# A minibinder for a Providencia helix-turn-helix protein

The target is a DNA-binding helix-turn-helix protein from Providencia, or possibly one domain of it. The site is a helical surface that mixes aromatic and aliphatic side chains with charged ones.

Target sequence: MHTMIEIDDKNPSSKKGITIYTKAVGYEIYLLRKRRLLSGKELANLLNISQQQVSRYERGICNITIDMLIQVLNVLKMPIQDFLDRAIIRVSIMKFKLNSIGSKDISLLKNNFVK

Starting binder, 94 residues: SVEEEDKKELKVIEKLVDELIKAIRAGDPKKARKLLANVLMRAEDVPEPENLPTIQRFLKRIIKELKKKTKNPQFKEMYDAAKEILKLVEKKMQ

Predicted complex (target, then binder):
Amino acid sequence: MHTMIEIDDKNPSSKKGITIYTKAVGYEIYLLRKRRLLSGKELANLLNISQQQVSRYERGICNITIDMLIQVLNVLKMPIQDFLDRAIIRVSIMKFKLNSIGSKDISLLKNNFVK
Amino acid sequence: SVEEEDKKELKVIEKLVDELIKAIRAGDPKKARKLLANVLMRAEDVPEPENLPTIQRFLKRIIKELKKKTKNPQFKEMYDAAKEILKLVEKKMQ
């Protein structure tokens, strides 16, 4: 038996270009930073931005410019094509998770960093 | 070390795959969906190329069991998602 849950597509968290890609990119930056054994403060210092701004990027609650993403990936020594491949897989997983709870609301995709 | 932590994580993932297969065989799509989401999240968190063959093997095991259940739309959805991710994993392995 298949149960369809109709989800209102009006998403209040979906303003100014915050998308599932924003969430996926942020999570992948966080993961890459953690695997490099860097604190958020250390990454912020290397990028010459605030620790709060690094947190906002990683939580996927603000967009990142292409120039800033390139700087992040240079600091973390990750080729951009490899990063994008990972982000695409992350998007597929996040889509599956949203569909599993019957929602299109990307705000439910909290980049929760408890592991 | 990261390599030792990844080996431990892969063992955790394998146990979750075992439980997922049991849920698929039991025809319990609600439980299977939750386990599949957990497996996929954890697998993506161990991204090193050395882990990809193991992740591929886990996905193939899952897909084999899901394929037997695709008359059920919920299992079909899980099958389609797992196949999409397997395709991406295999592309990265090339």
């Amino acid at each position: 038996m298949h149960t369809m849950i109709e989800i209102d597509d009006k998403n209040p968290s979906s303003k100014k270009g915050i998308t599932i890609y924003t969430k996926a990119v942020g999570y992948e930056i966080y993961l890459l930073r953690k695997r490099r054994l860097l604190s958020g403060k250390e990454l912020a210092n290397l990028l010459n931005i605030s620790q709060q701004q690094v947190s906002r990027y990683e939580r996927g609650i603000c967009n990142i410019t292409i120039d800033m993403l390139i700087q992040v990936l240079n600091v973390l020594k990750m080729p951009i094509q490899d990063f994008l491949d990972r982000a695409i897989i992350r998007v597929s997983i996040m889509k599956f998770k949203l569909n599993s709870i019957g929602s299109k609301d990307i705000s439910l995709l909290k980049n929760n960093f408890v592991k | 070390s990261v390599e030792e932590e990844d080996k431990k994580e892969l063992k955790v993932i394998e146990k979750l795959v075992d439980e997922l297969i049991k849920a698929i065989r039991a025809g319990d799509p609600k439980k299977a969906r939750k386990l599949l989401a957990n497996v996929l999240m954890r697998a993506e968190d161990v991204p090193e190329p050395e882990n990809l063959p193991t992740i591929q093997r886990f996905l193939k095991r899952i897909i084999k069991e899901l394929k037997k259940k695709t008359k059920n739309p919920q299992f079909k959805e899980m099958y389609d998602a797992a196949k999409e991710i397997l395709k991406l994993v295999e592309k990265k392995m090339q």

All structures and outcomes here are computed predictions rather than measurements, and real binding may differ.

Every edit is in the binder. Each mutant is made from the working design, the best so far, and replaces it only if it ranks higher.

## Helix 2 and the target's helices

Hypothetically, would D45->V + I85->M make the binder better or worse at binding?

Result: Worse, by prediction. In helix 2, binder D45 hydrogen-bonds to target Y27 and forms salt bridges with target R90 and K115. Valine's side chain can do neither, a likely cost. Binder I85, in helix 4, only grazes target S92 and I93, but the two edits cannot be judged separately.

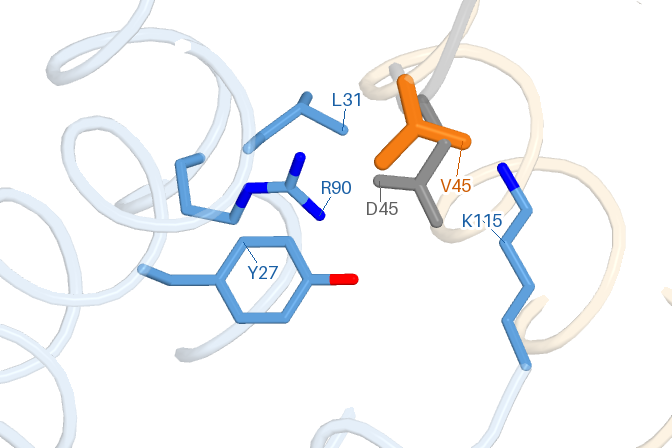
D45->V overlaid on the earlier pose, with the old side chain gray, the new one orange, and target Y27, L31, R90 and K115 blue. Only one of the repeated predictions is pictured each time, with dashes for its possible hydrogen bonds; only those that persist from model to model count as bonds in the text.

How would D45->W change engagement with the target?

Result: It is expected to weaken engagement. The mutant has no reliable placement on the target, so its contacts are unknown. Tryptophan's large surface apparently cannot make up for losing a carboxylate beside two positive charges.

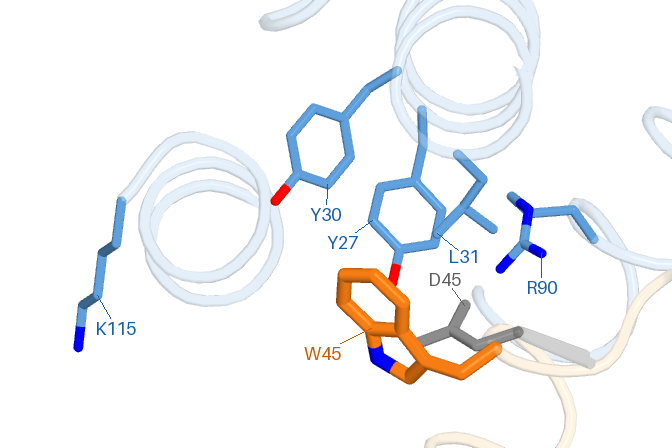
D45->W among target Y27, Y30, L31, R90 and K115.

In which direction does L40->E + E44->R shift affinity?

Result: Downward; predicted affinity drops sharply. Binder L40 rests against target I93, and binder E44 against target I89, R90 and I93. No dependable arrangement emerges for the mutant. Charge beside a hydrophobic patch, an arginine near target R90, or both could be responsible.

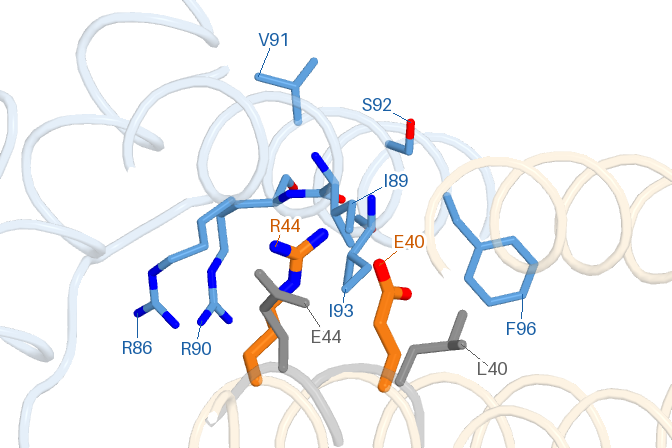
L40->E + E44->R overlaid on the earlier pose, with target I89, R90, I93 and F96.

How does E44->D + D45->A bind compared with the working design?

Result: It is predicted to bind much more weakly. Binder position 44 stays acidic at a spot near target E28, while position 45 loses the group that forms its salt bridges. The new pose is uncertain, as is each edit's share of the loss.

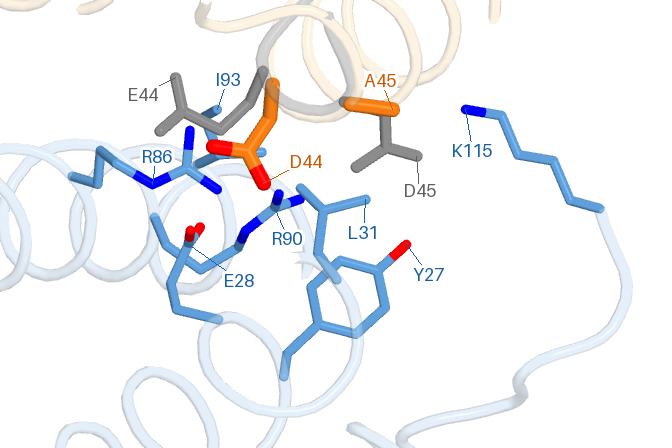
E44->D + D45->A overlaid on the earlier pose, with target Y27, E28, R90 and K115.

## Target F96 and the binder's periphery

Does L36->A + N72->S strengthen binding?

Result: No, modelled binding gets far weaker. Binder L36, in helix 2, lies against target F96, whereas binder N72 sits in a loop with no lasting target contact. Losing hydrophobic cover for the ring is the likelier cause, though the paired edits and an unresolved pose leave that unproven.

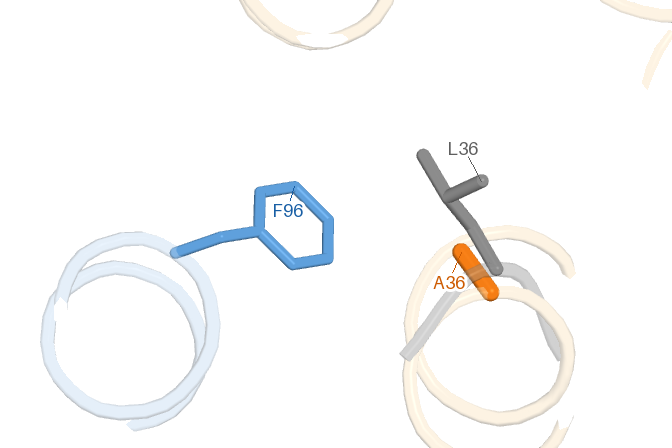
L36->A overlaid on the earlier pose beside target F96.

Would Q74->K make for a better or worse binder?

Result: Neither, according to the prediction. This helix 4 position makes no consistent target contact as glutamine or lysine, so the added charge has no evident partner.

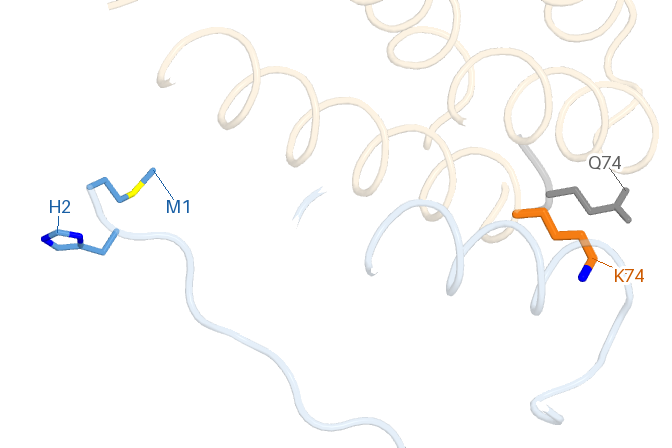
Q74->K with target M1 and H2.

How would E9->D + L36->I change engagement?

Result: It greatly weakens predicted engagement. Binder E9, in helix 1, only brushes target K115. Isoleucine keeps binder position 36 hydrophobic but branches closer to the backbone, which may spoil the fit against target F96. With two edits and no trustworthy pose, that remains an inference.

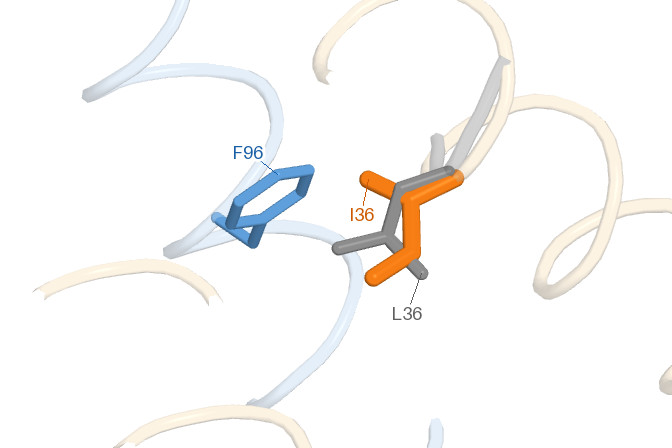
L36->I overlaid on the earlier pose next to target F96.

Which way does D6->E + E77->N move affinity?

Result: Neither way; computed affinity is about unchanged. Binder position 6, in helix 1, loses its salt bridge to target R35, and binder position 77, in helix 4, skims target R86 instead of N99. The whole binder sits differently, so this says little about the value of that bridge.

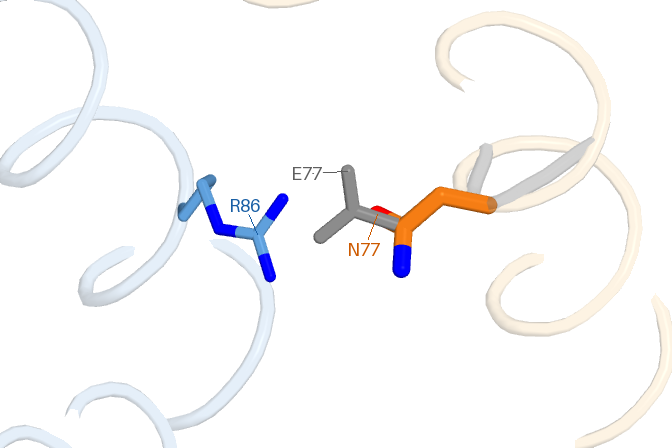
E77->N near target R86, with the old binder overlaid on the new pose.

## The polar edges of the interface

How does D45->Y bind compared with the working design?

Result: More weakly, in the prediction. Tyrosine can hydrogen-bond but offers no negative charge to target R90 and K115. Its contacts are unresolved, though the parallel with tryptophan suggests that this spot prefers a small acid.

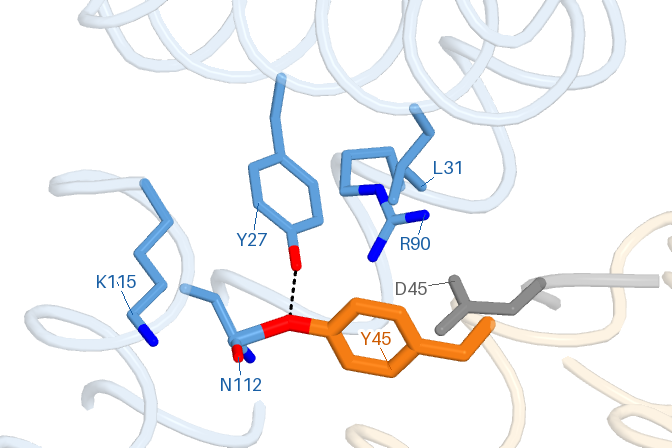
D45->Y among target Y27, L31, R90, N112 and K115.

Does P73->Q strengthen binding?

Result: No, expected binding stays about the same. Replacing proline can loosen a backbone, but neither residue holds a target contact at this position early in helix 4.

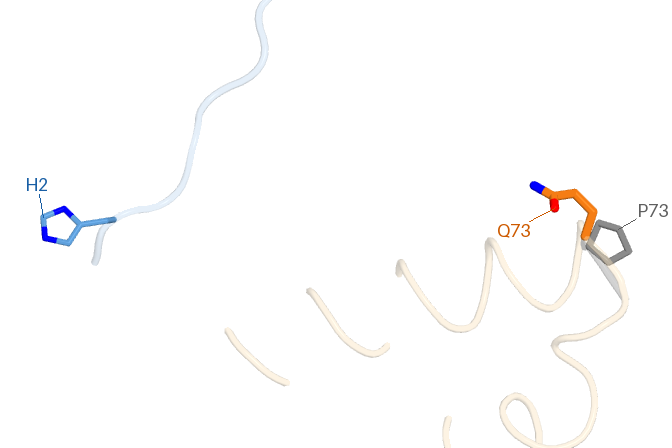
P73->Q with target H2.

Hypothetically, is R33->S + I85->L better or worse at binding?

Result: It is predicted to be worse. Binder R33 reaches from helix 2 to target F96 and S100, and serine is probably too short to follow. The change at binder position 85 could also matter, and the mutant's placement is too uncertain to tell.

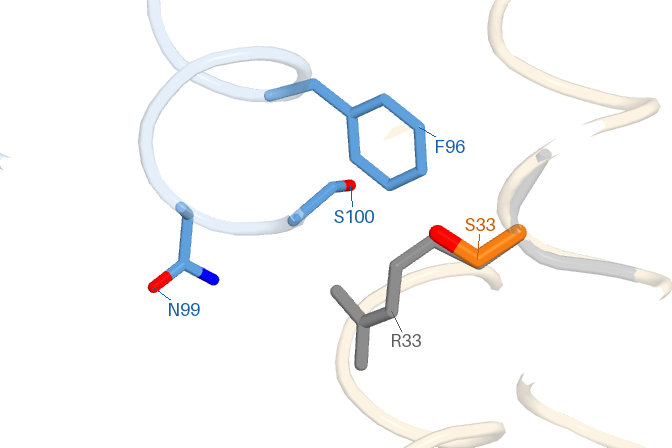
R33->S overlaid on the earlier pose, with target F96, N99 and S100.

What would D45->Y + E48->T do to engagement?

Result: Modelled engagement weakens. Binder E48, in the loop after helix 2, forms a salt bridge with target R35, so this mutant removes two interface acids. It has no clear pose, and since D45->Y already ranks lower alone, threonine's effect is unknown.

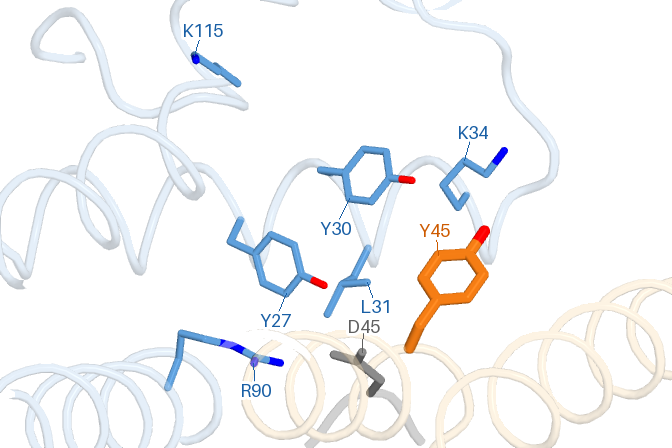
D45->Y with target Y27, Y30, L31, K34, R90 and K115.

In which direction does E48->Y shift affinity?

Result: Downward; affinity is expected to drop. The glutamate both leans on target R35 and pairs with its charge. Tyrosine cannot supply that pairing, a plausible explanation, although its own contacts are undetermined.

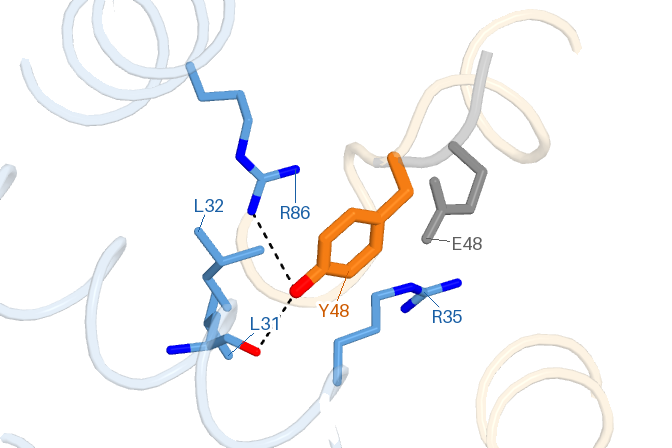
E48->Y among target L31, L32, R35 and R86.

How does E77->T bind relative to the working design?

Result: It is computed to bind more weakly. Binder E77 hardly meets target N99 and the mutant cannot be placed reliably, so contacts do not explain this. Threonine's early branching may suit helix 4 poorly. The starting sequence remains the working design.

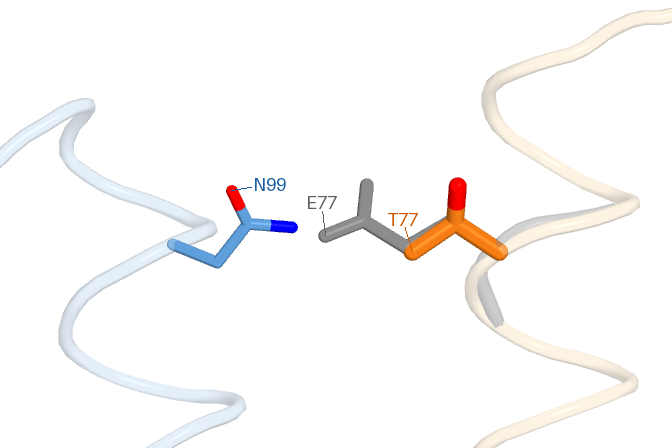
E77->T overlaid on the earlier pose near target N99.

## The contact face of helices 2 and 4

Does E44->A strengthen binding?

Result: Yes, predicted binding strengthens greatly. The glutamate lies against target I89, R90 and I93, close to the like charge of target E28. Alanine makes a backbone hydrogen bond with target R90, and binder I85 now settles against target I93. Removing both bulk and repulsion probably lets the helices fit better. This mutant becomes the working design.

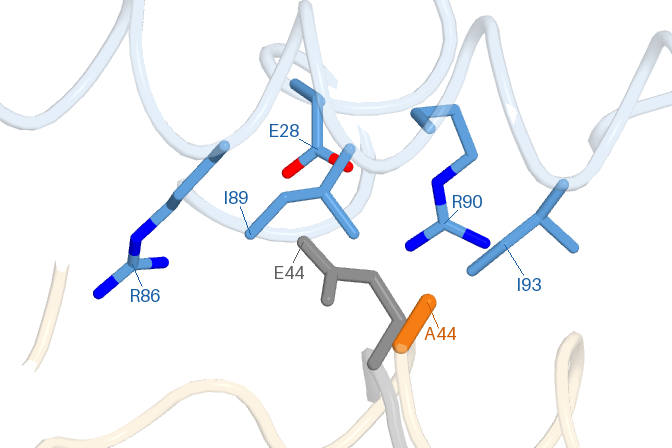
E44->A among target E28, R86, I89, R90 and I93.

Hypothetically, would L36->W leave this design a worse binder or a better one?

Result: Far worse, by prediction. Tryptophan still meets target F96, but binder L40 and M78 lose that ring, and binder P47 loses target L31. A new contact between binder V2 and target L37 does not compensate. The larger side chain seems to keep its own contact at its neighbours' expense.

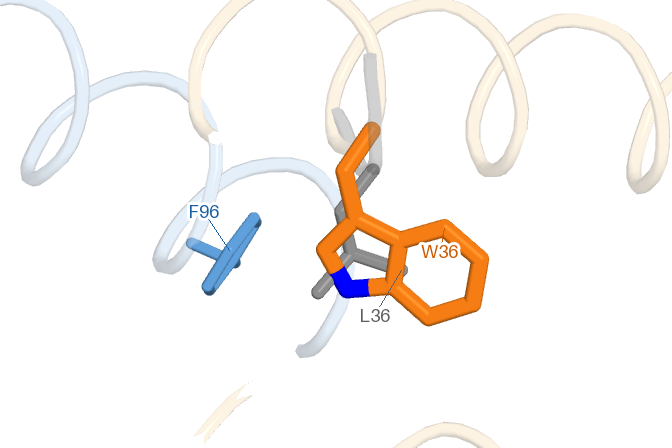
L36->W beside target F96.

How would A37->E + K92->M change engagement?

Result: It strengthens predicted engagement. In helix 2, binder E37 keeps alanine's contact with target F96, reaches target K97 and hydrogen-bonds to target S100. In helix 4, methionine replaces a positive charge near target R86 and lies against target D85 and I89. Binder R33 gains a hydrogen bond to the backbone of target F96, while binder I85 leaves target I93. Either edit could drive the gain, and both join the working design.

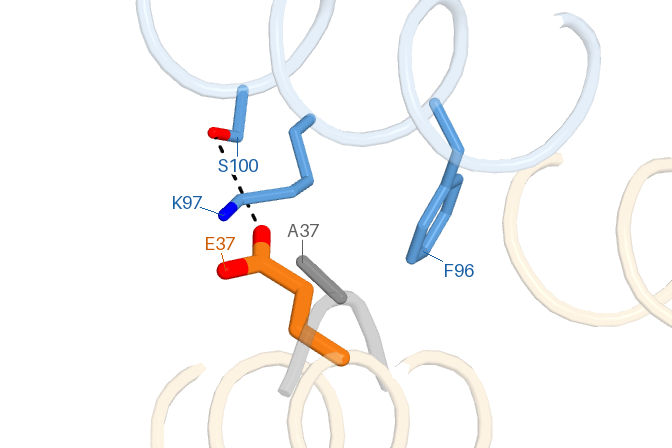
A37->E with target F96, K97 and S100.

Which way does E37->Y shift affinity?

Result: Neither way; modelled affinity is about the same. Tyrosine keeps contact with target F96 and K97 and adds I93, but gives up the hydrogen bond to target S100. Binder M41 trades target K97 for Y27, while target F96 loses its hydrogen bond from binder R33 and its contact with binder L40. Gains and losses appear to cancel, and glutamate stays.

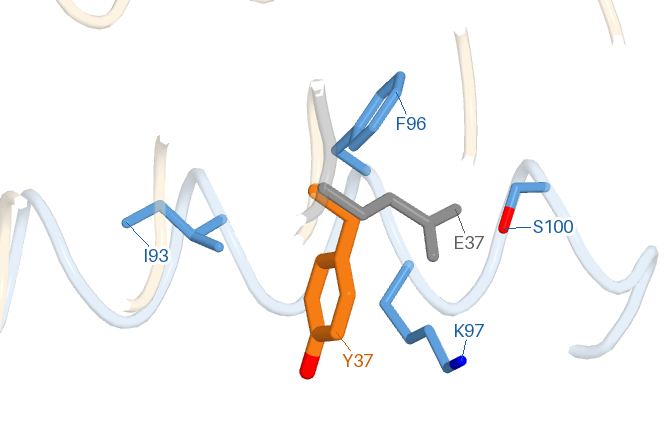
E37->Y with target I93, F96, K97 and S100.

How does L88->V bind compared with the working design?

Result: It is expected to bind about equally well. This helix 4 position keeps target I89 and exchanges target I88 for D85. Binder E77 and I85 gain contacts with target F96 and S92, respectively, while binder L40, M41 and M92 lose theirs with target F96, I93 and I89. The packing seems to rearrange without net benefit, so leucine stays.

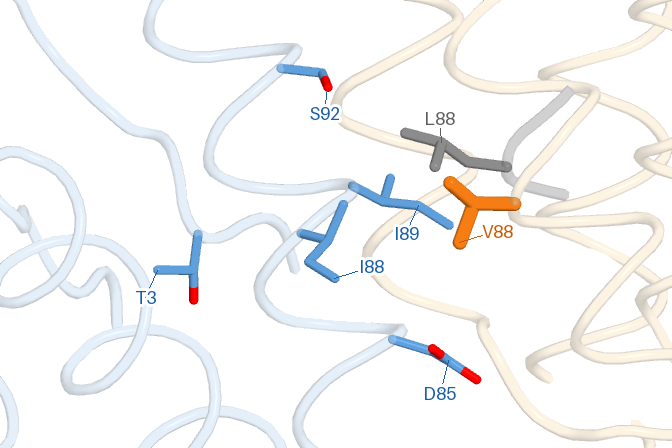
L88->V with target D85, I88, I89 and S92.

## The whole interface

The best design carries E44->A + A37->E + K92->M and ranks far above the start, with a confidently predicted interface.

Final sequence: SVEEEDKKELKVIEKLVDELIKAIRAGDPKKARKLLENVLMRAADVPEPENLPTIQRFLKRIIKELKKKTKNPQFKEMYDAAKEILKLVEKMMQ

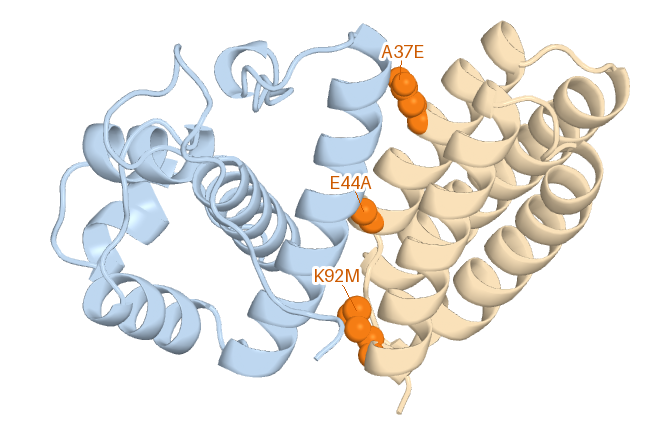
The final complex, with the target pale blue, the binder pale orange and side chains that differ from the start as orange spheres.

The predictions favor a closely fitted hydrophobic face. Binder L36, L40, M78 and A81 gather around target F96, binder L40 and M41 cover target I93, and binder L88 and M92 meet target I89. Leucine looks safest at binder position 36: tryptophan fares far worse alone, as do alanine and isoleucine in paired edits. Binder position 88 accepts leucine or valine.

Around that face, they favor acids that face positive charges, with binder D45 pairing with target R90 and binder E48 with target R35 and R86. Every mutant replacing either acid ranks lower. At binder position 44, near target E28, they prefer small, neutral alanine. Glutamate and tyrosine serve about equally at binder position 37, alongside methionine at 92, and the long reach of binder R33 appears worth keeping.

The predictions argue against crowding target F96, removing the paired acids at binder positions 45 and 48, and placing a charge beside a like charge on the target.